Interviewer: A tryptophan on a helix of the gastric inhibitory polypeptide receptor sits at the centre of the site modelled for this nanobody.

The target sequence is: MGSSHHHHHHSDYKDDDDKHMETGSKGQTAGELYQRWERYRRECQETLAAAEPPSGLACNGSFDMYVCWDYAAPNATARASCPWYLPWHHHVAAGFVLRQCGSDGQWGLWRDHTQCENPEKNEAFLDQRLILERLQ

The starting nanobody is: QVKLQESGGGLVQPGESLTLSCAVSVRDFSNVAVGWYRQAPGKQREMVASIGGGGSTDYLDSVKGRFTVSRDNTKNTVKLQMNSLKPEDTAIYYCNAPVFTEGGFEDYWGQGTQVTVSS

A model of the two together, with the target as the first chain:
């Protein structure tokens, strides 16, 4: 895969107009989300194809339809940054998806993406903000 | 409500072909990506092929050139054409759709369809 099609979609954030934050509520916005997802998937596959596999036991790098996993050390919790294609990524940029890599070099049964969920979907959080604003 | 249903599995001999179909009940199907996975006994589930809303495809290296994924947005279906089947292709095949809501990511899976390649 010595393709000259190096996708610079990591830099597409400077062309991204997510400053409006309303893009995910419209049909056009859903299409843009899946286009970013497709770019993320391609970059993941290119990165993994270029990576040198570990010489020892490891969990294999892979794209799990949500996030890109590098080769991971066995008997450890692996971390992957919250995927940049999420419309709310700026709220969760420091967060991680967690997954267990077993001592046998096989991925565990669970994947924890709670750090990457949209923090504004919590109605209790939104209610508190509205209550505080009204008391002022 | 999102639902996925696979069909088209069966028993075939090496070198034969099968077509799997995934019927997808989802709002705005034309934007939703669909992945085909397979799981052989005692092995981890692996992605075999995927197709994005715009028709962009990707394949596992070992099936590239033999398998073709396609979609029909008028019928809300995704198909996996499997040619030159080998015994190592024997597995339960699942379709999967990542669906993103305002609150987050949801994975939806079909119940699977068995493909068996044996002489």
């Amino acid at each position: 895969m010595g393709s000259s099609h190096h996708h610079h979609h990591h830099s597409d954030y400077k062309d991204d107009d997510d400053k409006h934050m309303e893009t995910g509520s419209k049909g056009q916005t859903a299409g843009e989300l899946y286009q970013r997802w497709e770019r993320y998937r391609r970059e993941c596959q290119e990165t993994l194809a270029a990576a040198e596999p570990p010489s020892g036991l490891a969990c294999n790098g892979s794209f799990d339809m949500y996030v890109c996993w590098d080769y991971a050390a066995p008997n450890a919790t692996a971390r992957a940054s919250c995927p940049w294609y999420l419309p709310w990524h700026h709220h969760v940029a420091a967060g991680f998806v967690l997954r267990q890599c077993g001592s046998d070099g096989q991925w565990g049964l669970w994947r924890d993406h709670t750090q990457c969920e949209n923090p504004e979907k919590n109605e209790a959080f939104l209610d508190q903000r509205l209550i505080l604003e009204r008391l002022q | 409500q999102v639902k996925l249903q696979e069909s088209g599995g069966g028993l075939v001999q090496p070198g034969e072909s099968l077509t799997l179909s995934c019927a997808v009940s989802v709002r705005d199907f034309s934007n939703v990506a669909v992945g085909w996975y397979r799981q052989a006994p005692g092995k981890q589930r692996e992605m075999v092929a995927s197709i994005g809303g715009g028709g962009s495809t990707d394949y596992l290296d070992s099936v590239k050139g033999r398998f073709t994924v396609s979609r029909d947005n008028t019928k809300n279906t995704v198909k996996l054409q499997m040619n030159s089947l080998k015994p190592e292709d024997t597995a339960i095949y699942y379709c999967n759709a990542p669906v993103f809501t305002e609150g987050g990511f949801e994975d939806y899976w079909g119940q699977g369809t068995q493909v068996t390649v044996s002489s």

How should we read the variants?

Designer: All structures and binding effects are computed, so experiments might disagree. Numbering runs sequentially along each chain, without an antibody scheme. Each variant is compared with the parent sequence, the best design so far.

Interviewer: What comes of Ala33 to Phe, in the binder's CDR1?

Designer: It is predicted to improve binding, and joins the parent sequence. Alanine touches only target Trp37, while phenylalanine also reaches Arg41 and Met65. The binder shifts and loses a few contacts elsewhere, but covering more surface probably compensates.

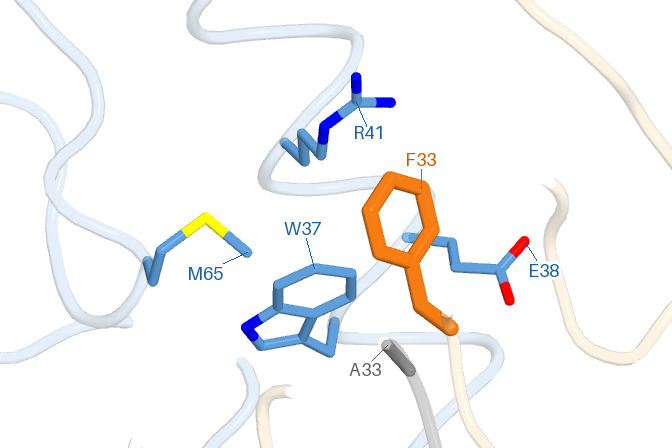
Ala33 to Phe, with the old side chain gray, the new one orange, and target Trp37, Glu38, Arg41 and Met65 blue. Here and below, any dashes link polar atoms that lie close in one sampled model; the description keeps to bonds found in a majority of the models.

Interviewer: And Pro98 to Gly, in CDR3?

Designer: A large predicted loss, so proline stays. It rests against target Trp37 and Met65, whereas the variant has no reliable placement. Glycine removes the ring and may loosen the loop.

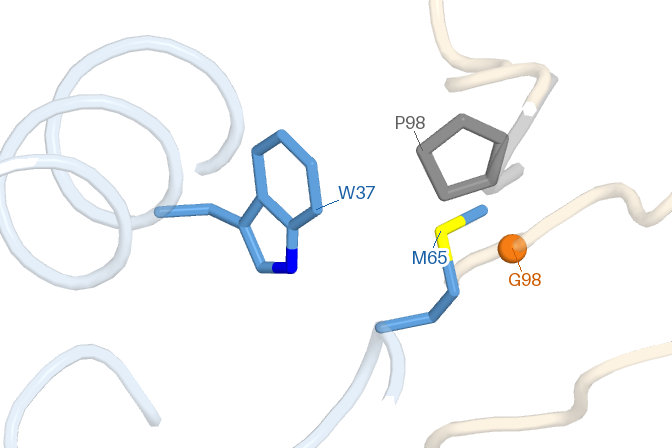
Pro98 to Gly, with target Trp37 and Met65.

Interviewer: What about Gly52 to His in CDR2, with Phe105 to Val in CDR3?

Designer: The pair scores far below the parent sequence and is dropped. Gly52 grazes target Glu38, and Phe105 lies against target Trp37, Met65 and Tyr66. The variant cannot be placed confidently; crowding by histidine or reduced packing by valine could be responsible.

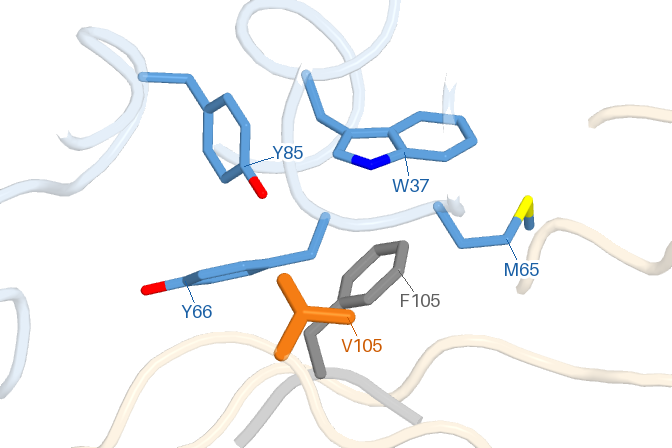
Phe105 to Val, with target Trp37, Met65, Tyr66 and Tyr85.

Interviewer: How does Asp107 to Leu, in CDR3, fare?

Designer: It is predicted to strengthen binding and is kept. The pose shifts, but both side chains touch target Met65. Leucine is plausibly a better neighbour for that greasy methionine than a charged aspartate.

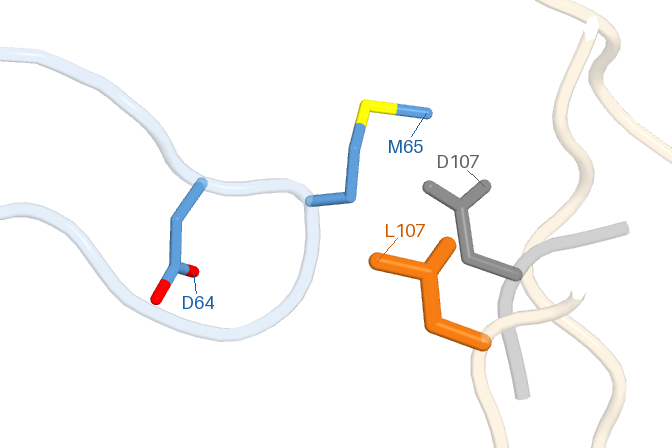
Asp107 to Leu, with target Asp64 and Met65.

Interviewer: And Phe105 to Pro?

Designer: A predicted gain, also kept. In this parent sequence, phenylalanine meets only target Tyr66; proline adds Tyr85 as the binder resettles. Its ring may steady CDR3 while offering these aromatics a compact nonpolar surface.

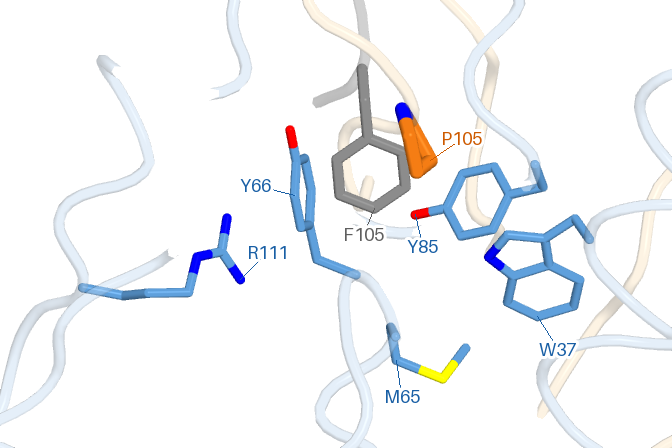
Phe105 to Pro, with target Trp37, Met65, Tyr66 and Tyr85.

Interviewer: What about one swap in each CDR: Val32 to Ile, Ser56 to Asp and Gly103 to Phe?

Designer: Together they are predicted to improve binding, and all carry forward. Position 32 still leans on target Tyr34. Position 56 goes from brushing target Glu38 and Arg42 to just Arg42, and position 103 from skimming target Tyr66, Trp88 and His113 to just Trp88. The pose moves, but these contacts don't explain the gain.

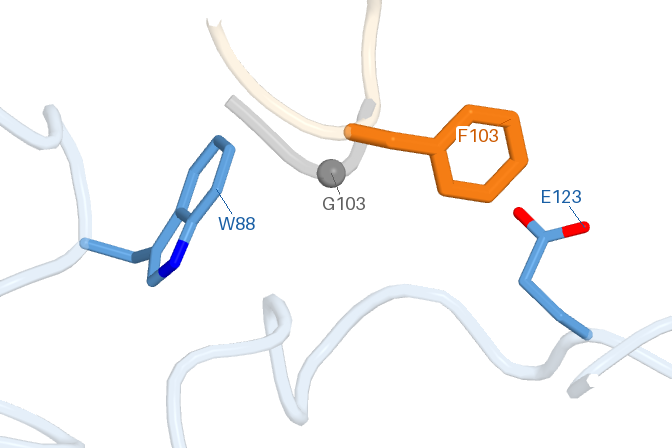
Gly103 to Phe, with the old binder laid onto the new pose, beside target Trp88 and Glu123.

Interviewer: Suppose we combine Phe33 to Leu with Gly53 to Asp and Asp58 to Ser in CDR2?

Designer: That is predicted to weaken binding sharply, and is discarded, with no dependable pose. In the parent sequence, Phe33 contacts target Trp37, Glu38, Arg41 and Met65. The Gly53 backbone hydrogen-bonds to target Glu38, and Asp58 forms salt bridges with target Arg41 and Arg42. Losing the ring, putting an acid near Glu38 or removing those bridges could each hurt.

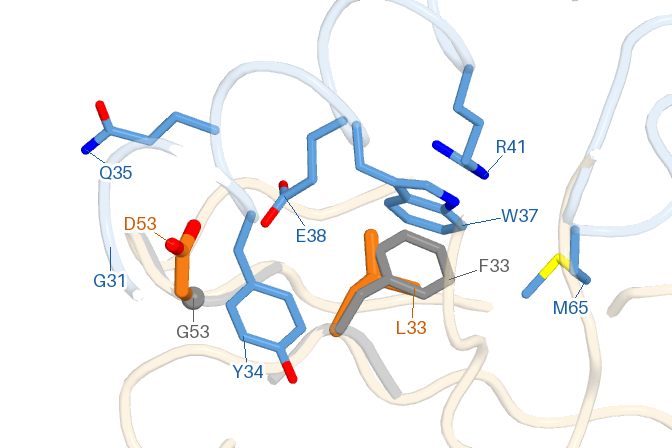
Phe33 to Leu and Gly53 to Asp, with the variant laid onto the earlier pose, beside target Tyr34, Trp37, Glu38 and Arg41.

Interviewer: What of Phe33 to Met, with Phe100 to Leu in CDR3?

Designer: It scores far below the parent sequence, so both phenylalanines remain. Phe100 nestles among target Leu33, Tyr34, Trp37 and Tyr85, with its backbone hydrogen-bonded to Tyr34. The variant's placement is uncertain. Both replacements are hydrophobic, suggesting that ring shape or size matters at one or both positions.

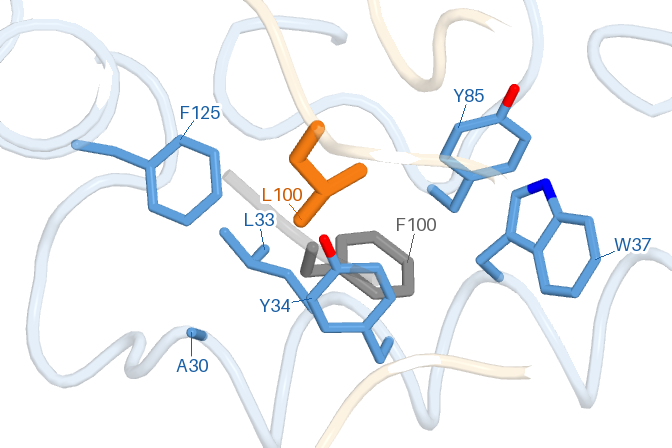
Phe100 to Leu, with target Leu33, Tyr34, Trp37 and Tyr85.

Interviewer: And Asn31 to Asp, in CDR1?

Designer: It is predicted to impair binding and is left out. Asparagine touches target Gly31 and Tyr34. In a shifted pose, aspartate keeps both, adds target Ala30 and hydrogen-bonds to the Gly31 backbone. Partly burying a charge may cost more than those contacts return.

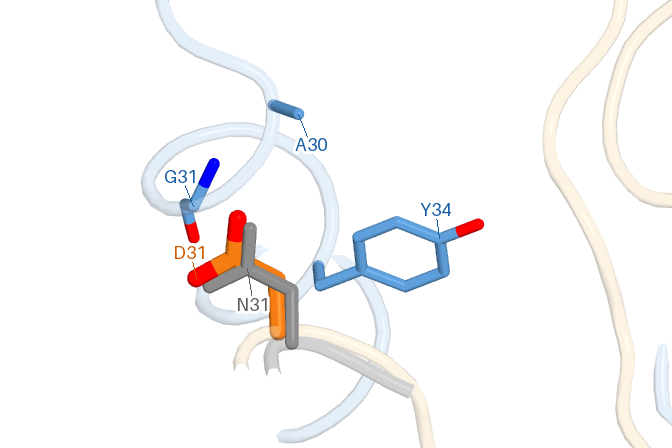
Asn31 to Asp, with target Ala30, Gly31 and Tyr34.

Interviewer: What happens with Pro105 to Gly?

Designer: The predicted loss is large, and proline is retained. It now sits against target Trp37, Tyr66 and Tyr85, while glycine yields no convincing arrangement. That fits a need for proline's packing surface, its stiffness, or both.

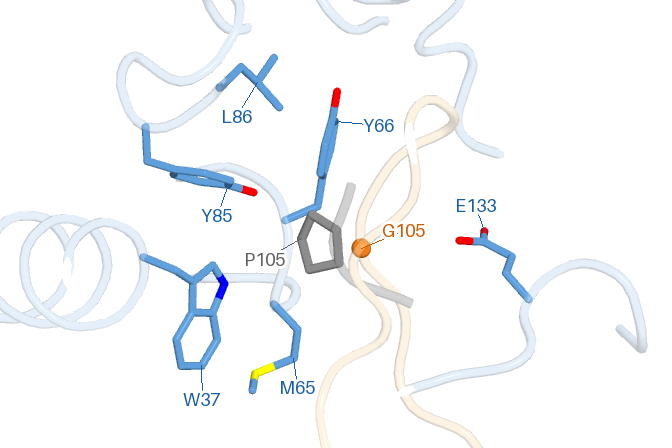
Pro105 to Gly, with target Trp37, Tyr66 and Tyr85.

Interviewer: How about Glu102 to Tyr, in CDR3?

Designer: This scores below the parent sequence, so glutamate stays. Tyrosine trades a salt bridge with target Lys121 for contact with Leu132. The binder moves, and its Pro105 leaves target Trp37. The new packing apparently cannot repay those losses.

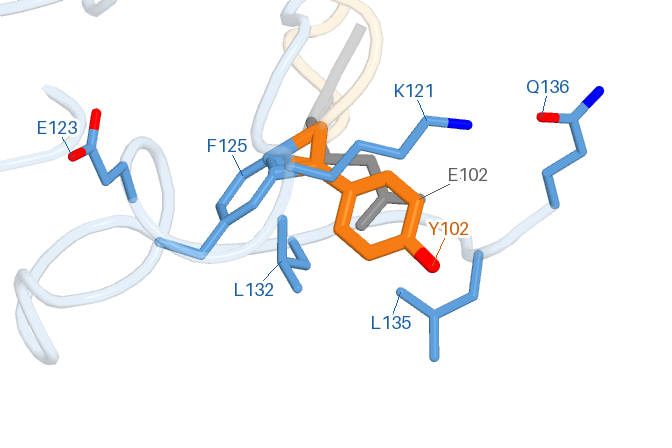
Glu102 to Tyr, with target Lys121, Phe125 and Leu132.

Interviewer: And Phe33 to Pro together with Asp58 to Asn?

Designer: They are predicted to impair binding severely, and neither is adopted. No trustworthy pose emerges. Proline probably cannot match phenylalanine's reach across target Trp37, Arg41 and Met65, and neutral asparagine cannot form salt bridges with the target arginines. Their effects can't be separated here.

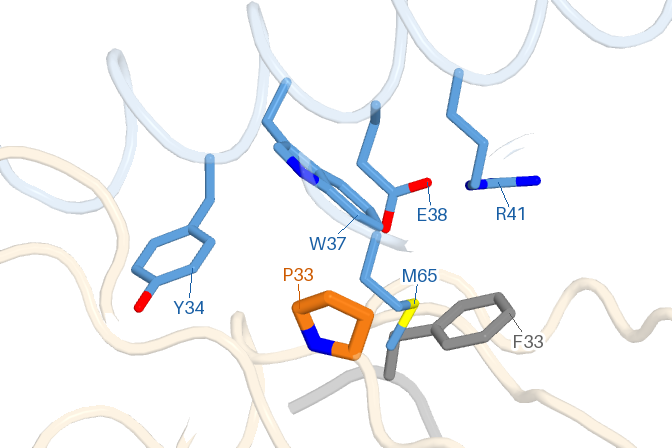
Phe33 to Pro, with target Trp37, Glu38, Arg41 and Met65.

Interviewer: What about Gly52 to Ala, Asp58 to Asn and Phe100 to Ile?

Designer: A large predicted loss leaves the parent sequence unchanged. The variant's contacts are unresolved. It adds bulk near target Glu38, removes the charge facing Arg41 and Arg42, and takes an aromatic ring away from Tyr34 and Trp37. Any of these might contribute.

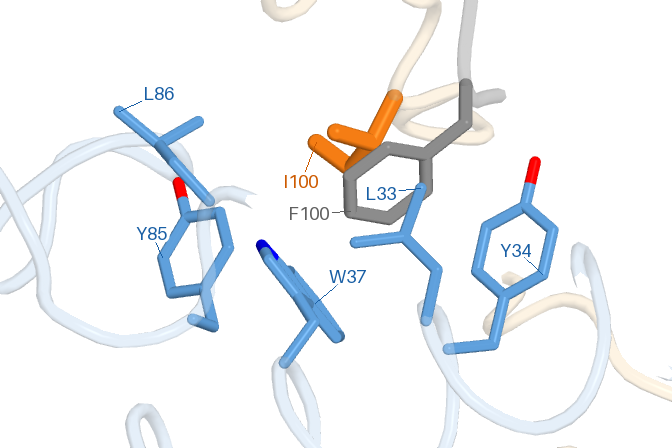
Phe100 to Ile, with target Leu33, Tyr34, Trp37 and Tyr85.

Interviewer: How do Arg27 to Lys and Asn31 to Tyr, both in CDR1, fare?

Designer: The pair is predicted to strengthen binding and carries forward. Neither residue at position 27 makes a steady target contact. Tyr31 keeps target Gly31 and Tyr34 and adds Ala30, while the pose shifts and binder Phe33 loses target Glu38. Tyrosine may help by covering the same patch as aspartate without a charge, though its effect isn't isolated.

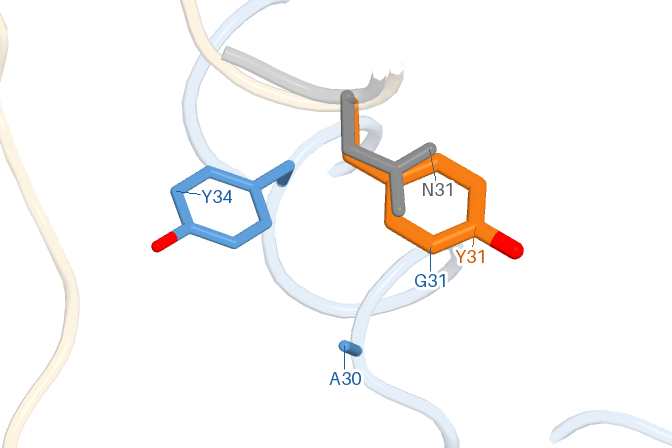
Asn31 to Tyr, with target Ala30, Gly31 and Tyr34.

Interviewer: And Pro98 to Ile?

Designer: It is predicted to weaken binding greatly, so proline remains. Isoleucine keeps target Trp37 and adds Met65, but the binder shifts. Its Ile32 leaves target Tyr34, its Ser50 loses a hydrogen bond to target Arg41, and its Gly53 backbone switches from target Glu38 to Tyr34. Binder Asp56 also approaches the like-charged Glu38. Since glycine fares badly too, proline probably holds a shape that aligns the wider interface.

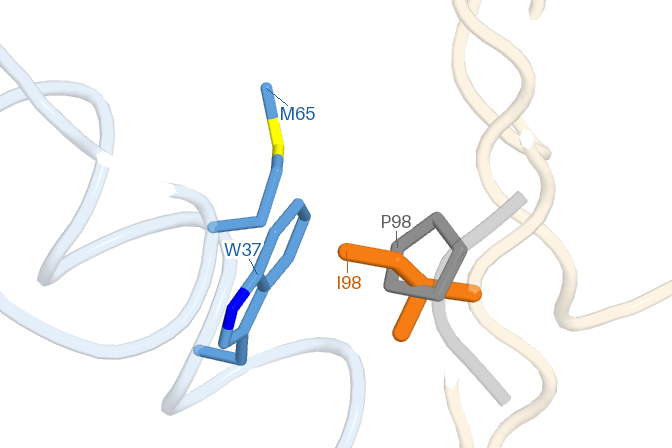
Pro98 to Ile, with target Trp37 and Met65.

Interviewer: Which design comes out best overall?

Designer: The one carrying Lys27, Tyr31, Ile32, Phe33, Asp56, Phe103, Pro105 and Leu107. It scores far above the start, with a confidently predicted interface.

Its sequence is: QVKLQESGGGLVQPGESLTLSCAVSVKDFSYIFVGWYRQAPGKQREMVASIGGGGDTDYLDSVKGRFTVSRDNTKNTVKLQMNSLKPEDTAIYYCNAPVFTEFGPELYWGQGTQVTVSS

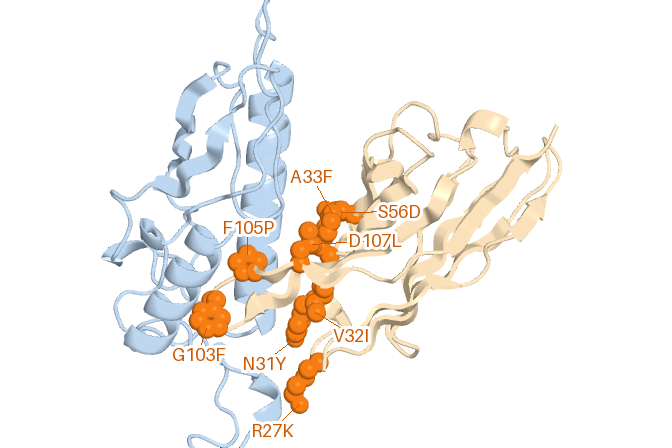
The final complex, with the target pale blue, the binder pale orange and side chains that differ from the start as orange spheres.

Interviewer: So what does this target want from a binder?

Designer: The predictions favor rings around target Trp37: phenylalanines at binder positions 33 and 100, and prolines at 98 and 105. They also favor nonpolar Leu107 against target Met65. Binder Tyr31 and Ile32 cover target Tyr34, though each is supported only in combination with other swaps.

Around that core, the favored design pairs acids with target bases, Asp58 with Arg41 and Arg42, and Glu102 with Lys121. Binder Ser50, the Gly53 backbone and framework Gln44 hydrogen-bond to target Arg41, Glu38 and Gln106, respectively.

The predictions argue against replacing either proline, putting an acid at binder position 31 or giving up Glu102's salt bridge. Combined swaps also caution against removing Phe33, Phe100 or Asp58. An added contact is a poor bargain when it appears to bury a charge or pull the other loops out of place.